# Mutating a minibinder against a bacterial nuclear transport factor 2 family protein

The target is a nuclear transport factor 2 family protein from bacteria.

Target sequence: MRKLALLLVTLTLTVSAFAESPEDAIRSLVTKQAEAWNRGDLEGFMDGYLNSDELVFTSSSRVRRGWRVTRDAYQKRYGAAKETMGTLAFSKLEVHPLGPDAAWVLGRWDLAEPKESSGGIFTLVLQRLDGKWLIVHDHTSADPSE

Starting binder sequence: QSPAEEGLTPAERLYHALHREAYNTGQASPKGSPEAIAASEMLDLLVELRKAAAEDDDYYDIPQ

Co-folded model of the target and the binder:
Amino acid sequence: MRKLALLLVTLTLTVSAFAESPEDAIRSLVTKQAEAWNRGDLEGFMDGYLNSDELVFTSSSRVRRGWRVTRDAYQKRYGAAKETMGTLAFSKLEVHPLGPDAAWVLGRWDLAEPKESSGGIFTLVLQRLDGKWLIVHDHTSADPSE
Amino acid sequence: QSPAEEGLTPAERLYHALHREAYNTGQASPKGSPEAIAASEMLDLLVELRKAAAEDDDYYDIPQ
């Protein structure tokens, strides 16, 4: 009895010590998105989003519904190659968990293209689905043109 | 057509192809060479073309 109870306690503590926090998992997701973008990998960037017709992406007054609609809009604007997508950086990330399986994020994006620099802010809503964090809602705005 | 160009109009495909070629020519050419200058001028024109086309098109209404 004592040896079994000690083993169960040790296993519980070991599992807790190795669990990635929601914040760390979400920061990793966002970091991996920028890395994929910066190598020209639009599909890898899109892997951060829920691959479903239920995904919602909003900007300005536009509402886009669906993963494919969102990917196509990115592809139309930026292409899907390193030569056309520019260099993306995220900053000022605030990760706000809403329990173990939901969170929202506030952040800034900056994009350097050969002839243009742009940036703005975004708000993401994320869910943990089948153990994986995914963006289910994205609202992204752009700073006014210079 | 590459899979990366699937779902684009012919005009969008041409735009990105020209952008890619101008970018690569500029990177591969000595600074100040005729080739680098032409590449830089092409990129300027492509920016102007995109902005002129963007007034009512959701293609250009998606920031990162």
């Amino acid at each position: 009895m004592r040896k079994l109870a000690l083993l169960l306690v040790t296993l519980t503590l070991t599992v807790s010590a190795f669990a990635e926090s929601p914040e760390d998992a979400i920061r990793s997701l966002v970091t991996k998105q920028a890395e994929a973008w910066n190598r020209g990998d639009l599909e890898g960037f899109m892997d951060g989003y829920l691959n479903s017709d239920e995904l919602v992406f909003t900007s300005s007054s536009r509402v886009r519904r669906g993963w494919r609609v969102t990917r196509d809009a990115y592809q139309k604007r930026y292409g899907a190659a390193k030569e056309t997508m520019g260099t993306l950086a995220f900053s000022k990330l605030e990760v706000h968990p809403l329990g173990p399986d939901a969170a929202w994020v506030l952040g800034r994006w900056d994009l350097a293209e050969p002839k243009e620099s742009s940036g703005g802010i975004f708000t993401l809503v994320l869910q943990r689905l089948d153990g994986k964090w995914l963006i289910v809602h994205d609202h992204t705005s752009a700073d006014p043109s210079e | 057509q590459s899979p990366a160009e699937e779902g684009l109009t012919p005009a969008e495909r041409l735009y990105h192809a020209l952008h890619r070629e101008a970018y690569n020519t500029g990177q591969a050419s000595p600074k100040g060479s005729p080739e680098a200058i032409a590449a830089s001028e092409m990129l300027d024109l492509l920016v102007e073309l995109r902005k002129a086309a963007a007034e009512d098109d959701d293609y250009y209404d998606i920031p990162q």

Every structure and binding outcome here is a computational prediction, and none comes from an assay.

## 1. E12I

Binder E12, in helix 1, rests against target K76. With E12I, predicted affinity for the target worsens.

The variant cannot be placed reliably on the target, so there are no new contacts to read. Glutamate plausibly suits a neighbouring lysine better than uncharged isoleucine does. The starting design remains the parent sequence, which is replaced only when a variant improves on it.

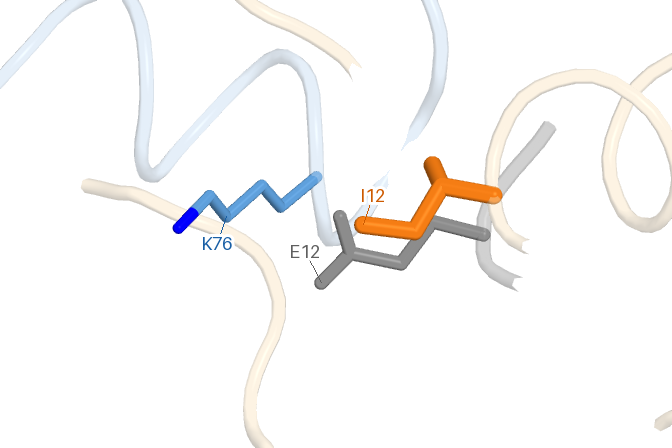
E12I laid onto the parent's pose, with the old side chain in gray, the new one in orange and target K76 in blue. Here and below, any dashes link polar atoms that lie close in one sampled model; the discussion ignores those that don't recur across predictions.

## 2. R50Q

Binder R50, in helix 2, forms a salt bridge with target E116 and lies against target R77 despite their like charges. R50Q leaves the predicted hold looser than that of the parent sequence.

No dependable bound arrangement emerges. Glutamine would remove both the repulsion and the salt bridge, and my inference is that the bridge matters more.

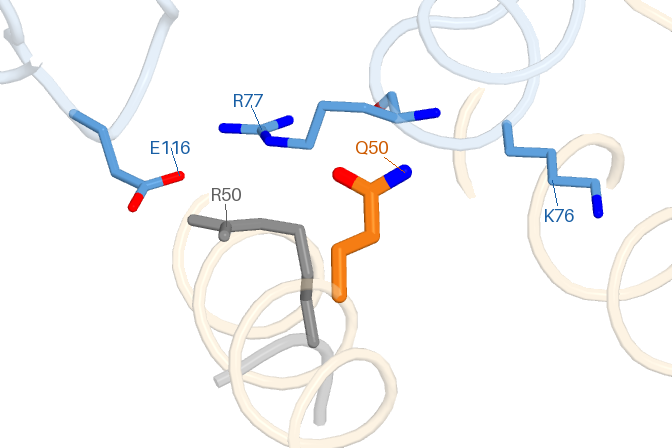
R50Q laid onto the parent's pose, near target K76, R77 and E116.

## 3. K51F

Binder K51, also in helix 2, only grazes target E116. With K51F installed, the design is expected to be an inferior binder.

Its position on the target is uncertain, and so faint an original contact does not explain the loss. Removing a positive charge near E116 or exposing a greasy ring could contribute.

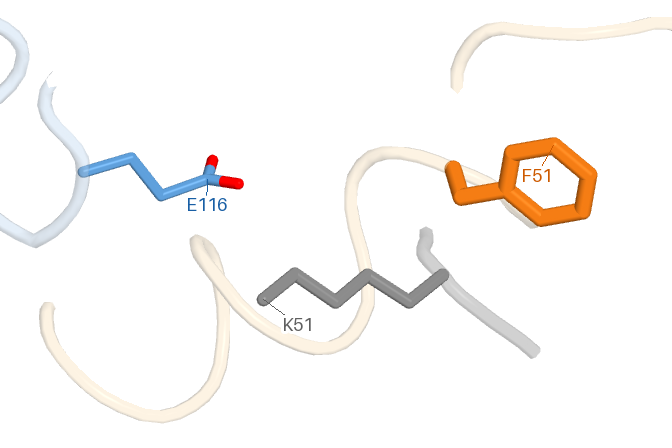
K51F laid onto the parent's pose, near target E116.

## 4. Q64L

Q64 ends the binder's C-terminal tail. It sits among target F45, L88, F90 and W109, with a backbone hydrogen bond to target T140. I'd call Q64L a big winner for predicted binding.

Leucine keeps that bond and the contacts with F45, L88 and W109, gives up F90, and adds target W37, Y74 and L111. This pocket is aromatic and aliphatic, so leucine probably fills it without the cost of stripping water from a polar amide. Q64L joins the parent sequence.

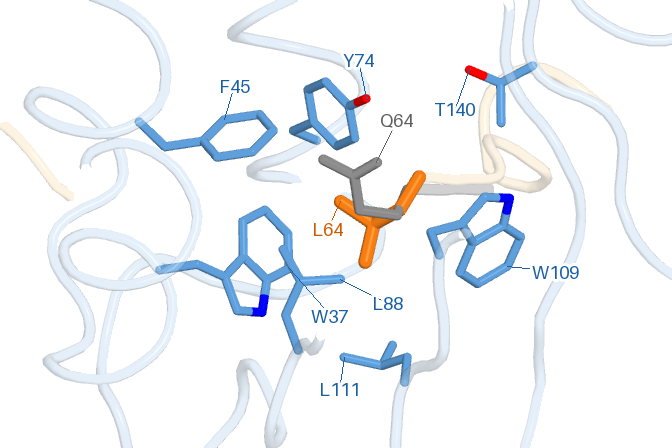
Q64L among target W37, F45, Y74, L88, W109, L111 and T140.

## 5. I62V

In the same tail, binder I62 nestles against target F57, R64, A73, Y74 and R77, with a backbone hydrogen bond to target Y78. Provided I62V is present, the binder's hold is predicted to loosen sharply.

Valine retains all of these except R64. It is only one carbon smaller, which suggests the site needs to be well filled, though the contacts hardly account for so large a drop. Isoleucine stays.

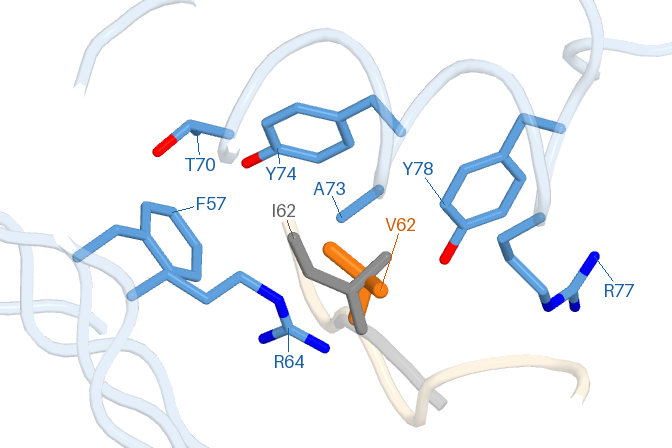
I62V with target F57, R64, A73, Y74, R77 and Y78.

## 6. H19Y

Binder H19, in helix 1, leans on target T84. With H19Y, the computed affinity rises.

Tyrosine keeps T84 and also reaches target E83. The larger ring likely covers more of this helical patch, since even polar residues offer carbon atoms to pack against. H19Y is carried forward alongside Q64L.

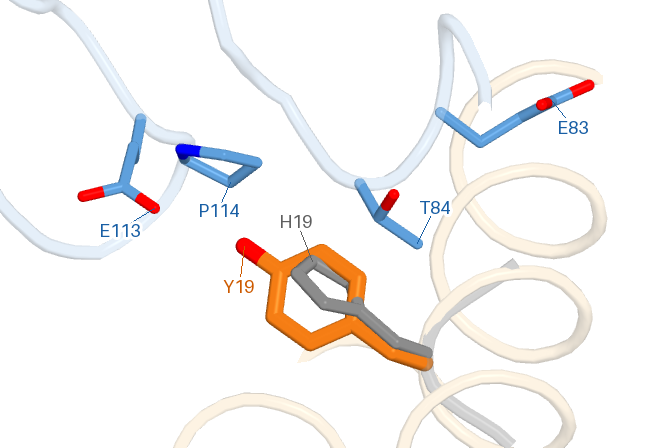
H19Y near target E83, T84, E113 and P114.

## 7. E6D

Binder E6, in the N-terminal loop, has no lasting contact with the target. After E6D, predicted affinity is maintained.

The shorter aspartate just brushes target Q75, and elsewhere binder D57 gains a salt bridge to target R62. Neither brings a clear benefit, which fits a charge-preserving mutation at the rim. The parent sequence keeps E6.

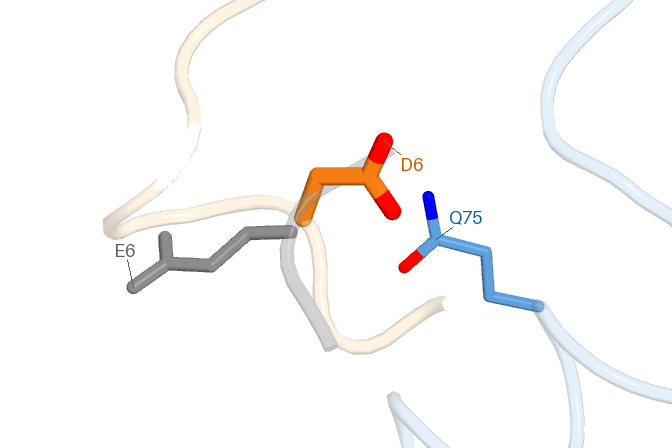
E6D beside target Q75.

## 8. Y19L

Binder Y19 lies across target E83 and T84. Y19L leaves the modelled hold looser than the parent's.

Leucine touches only T84, and binder L43 loses target P114. New contacts from binder D57 and Y59 to target R62 do not make up the difference. Histidine and leucine both miss E83 and both trail tyrosine, so reach seems to count for more than hydrophobicity alone. Y19 stays.

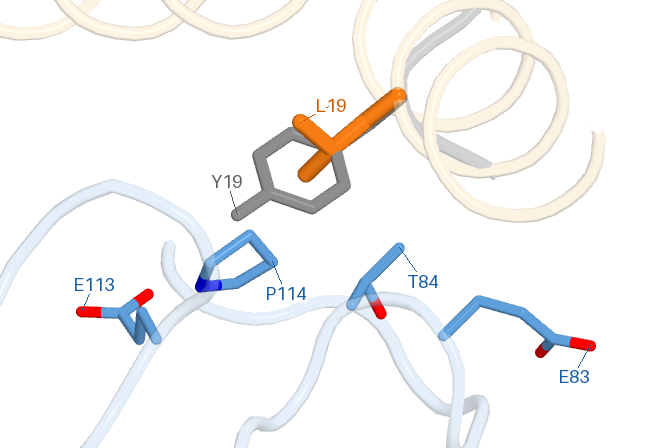
Y19L near target E83, T84, E113 and P114.

## 9. I62E

Binder I62 occupies the site lined by target F57, R64, A73, Y74 and R77. With I62E installed, the prediction is for an inferior binder.

Glutamate makes no persistent contact, and its neighbours suffer too: binder P63 loses target S59 and T140, and binder L64 loses target W37. Despite the nearby arginines, the site appears to prefer nonpolar bulk, and a charge here probably unseats part of the tail.

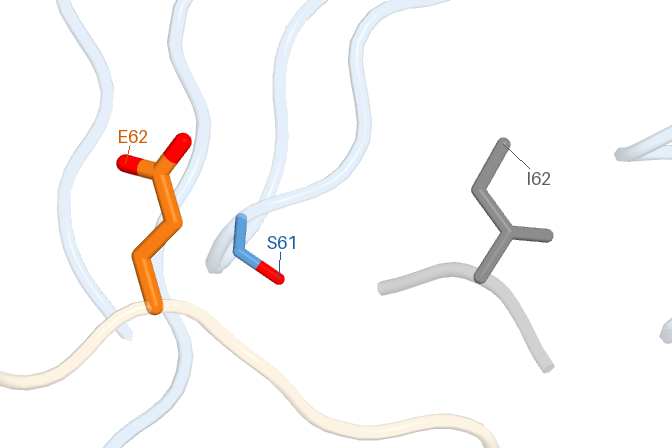
I62E with the parent binder laid onto the new pose, near target S61.

## 10. D57S

Binder D57, earlier in the tail, makes only glancing contact with target R62. I'd call D57S neutral for predicted binding.

Serine finds no regular partner, and binder V47 slips off target K115. The aspartate apparently contributes little in this parent sequence, and the mutation is not kept.

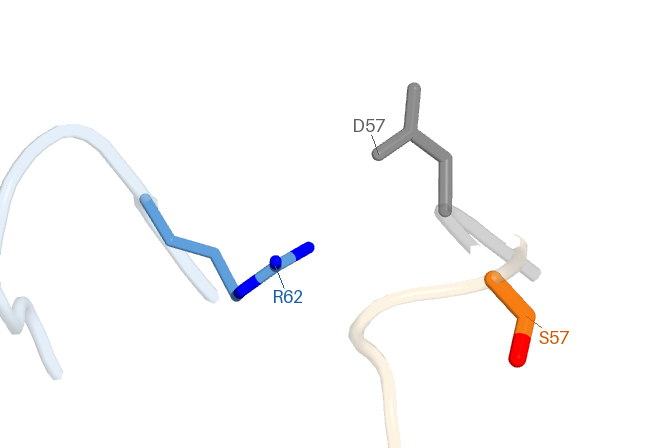
D57S beside target R62.

## 11. R50S

Binder R50 still pairs with target E116 and lies along target R77. Provided R50S is present, the binder's hold is expected to loosen.

Serine loses the salt bridge and scarcely reaches R77. Both neutral replacements, glutamine and serine, fall short, suggesting that arginine's charge and length outweigh the repulsion from R77.

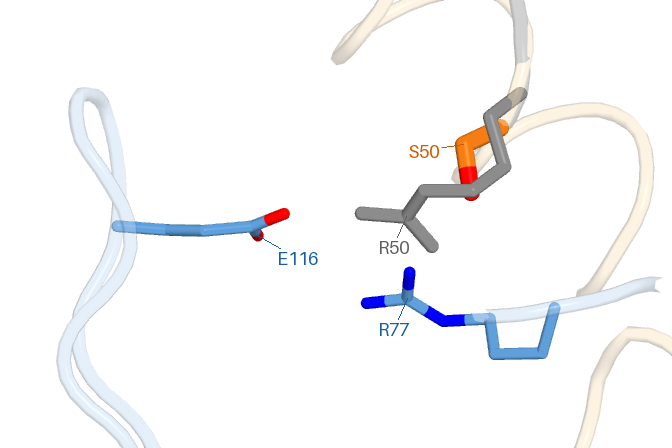
R50S with target R77 and E116.

## 12. A4L

Binder A4, in the N-terminal loop, makes a backbone hydrogen bond to target Q75. With A4L, predicted affinity stays about where it was.

Leucine keeps the bond, presumably because a main-chain interaction depends little on the side chain. Binder D57 and Y59 pick up target R62 without evident gain, and the parent sequence is unchanged.

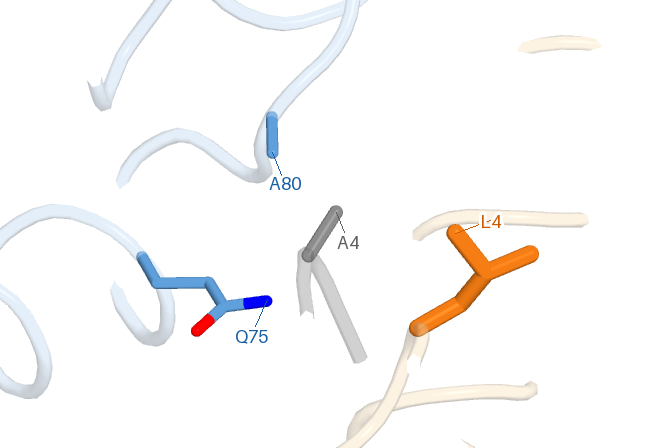
A4L near target Q75 and A80.

## 13. E6R

This mutation reverses the charge of binder E6, which has no steady partner on the target. Predicted affinity with E6R: maintained.

Arginine merely skims target R71 and Q75, while binder V47 loses target K115. Glutamate, aspartate and arginine all fare alike, so the position is probably too peripheral for charge to matter. E6 stays.

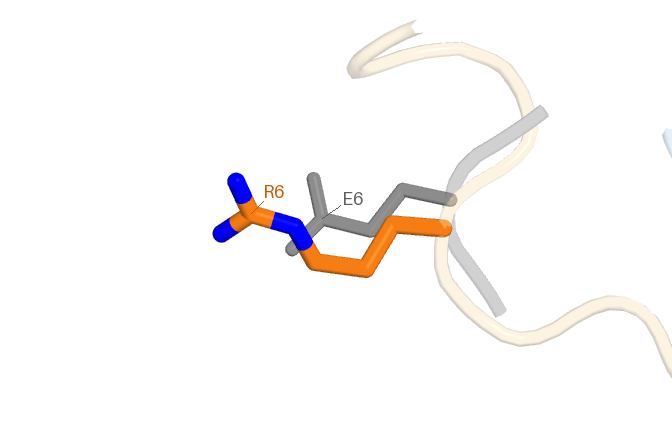
E6R, with no target residue close enough to be drawn.

## 14. I62W

Here tryptophan replaces binder I62, which contacts target F57, R64, A73, Y74 and R77. I62W leaves the predicted hold much as it was.

Tryptophan keeps those partners and the backbone bond to target Y78. Binder D58 and Y59 gain interactions with target R64, while binder V47 loses target K115. Given the valine and glutamate variants, I infer that the site accepts extra nonpolar bulk more readily than a smaller or acidic side chain. The parent sequence retains I62.

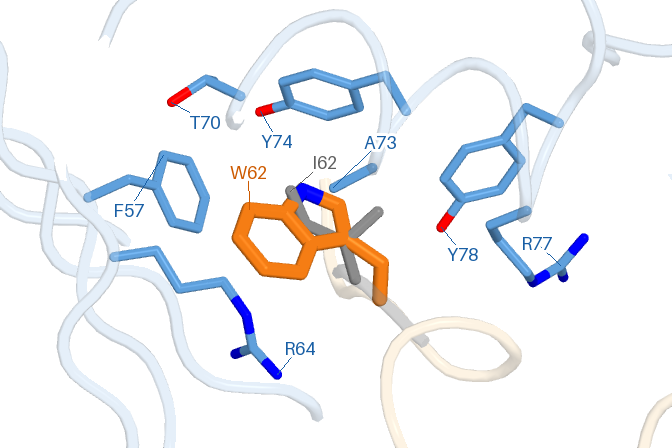
I62W with target F57, R64, A73, Y74, R77 and Y78.

## 15. S40W

Binder S40, in helix 2, hydrogen-bonds to target K115. With S40W installed, the design is predicted to be a far inferior binder.

Tryptophan presses against K115 without the hydrogen bond, and binder V47 loses that lysine, although binder D58 gains a backbone bond to target R64. The V47 contact also vanishes in neutral variants, so the likelier causes are the missing serine bond and crowding by the ring.

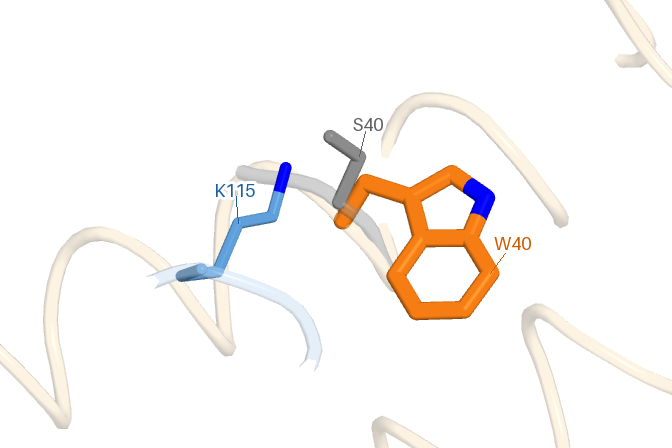
S40W beside target K115.

## 16. Y59D

Binder Y59, in the tail, only lightly touches target R62 and K76. I'd call Y59D a winner for predicted binding.

Aspartate forms salt bridges with target R62, R64 and K76 and sits against target A73 and K76. Nearby pairings shift as well: binder D57 bridges to K76, and binder D58 gains a salt bridge and a backbone bond to R64. Meanwhile binder E12 loses its bridge to K76, and binder V47 loses target K115. An acid probably complements this basic cluster better than a loosely placed ring. Y59D joins the parent sequence.

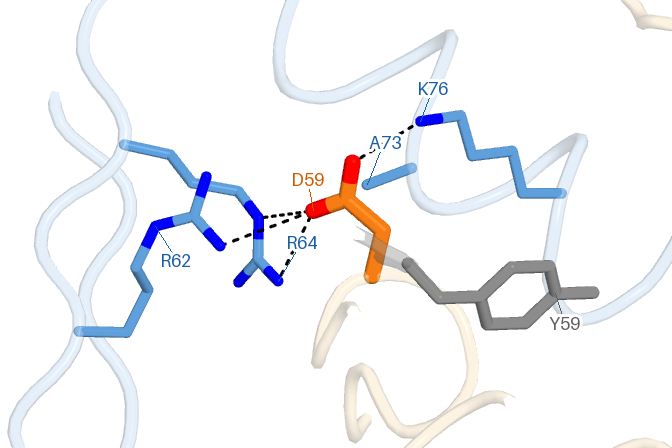
Y59D with the parent binder laid onto the new pose, among target R62, R64, A73 and K76.

## The final design

The best design overall carries H19Y, Y59D and Q64L. It is predicted to bind far better than the starting binder, and its interface is modelled with confidence.

Final sequence: QSPAEEGLTPAERLYHALYREAYNTGQASPKGSPEAIAASEMLDLLVELRKAAAEDDDDYDIPL

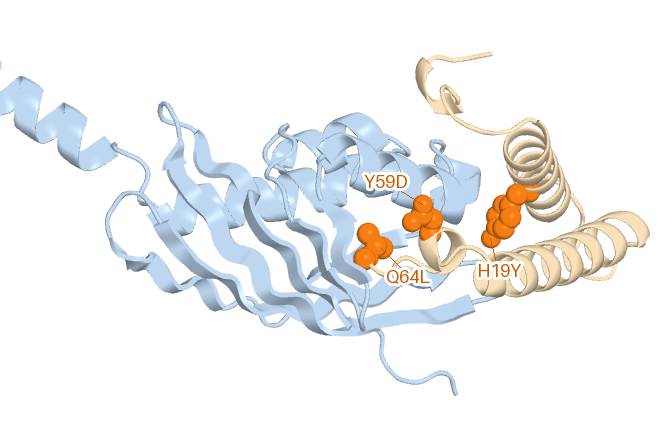
The final complex, with the target in pale blue, the binder in pale orange and the side chains changed by H19Y, Y59D and Q64L as orange spheres.

## What this target wants from a binder

The predictions favor a tail with a hydrophobic tip. Leucine at binder position 64 suits the pocket of target W37, F45, Y74, L88, W109 and L111. Binder position 62 needs a substantial nonpolar side chain, with isoleucine and tryptophan about equal. Just upstream, aspartate at 59 matches the positive charge of target R62, R64 and K76.

On the binder's helices, they favor tyrosine at 19 to span target E83 and T84, a small hydrogen-bonding residue at 40 for target K115, and arginine at 50 to reach target E116. Binder E12 and K51 are best left charged, though that rests on variants whose poses are uncertain.

The changes to avoid, on these predictions, are shrinking binder position 62 or making it acidic, putting bulk at 40, neutralizing 50, and shortening 19. The mutations tried at binder positions 4, 6 and 57 make little computed difference, but D57 acquires a salt bridge in the final design and may no longer be so free to vary.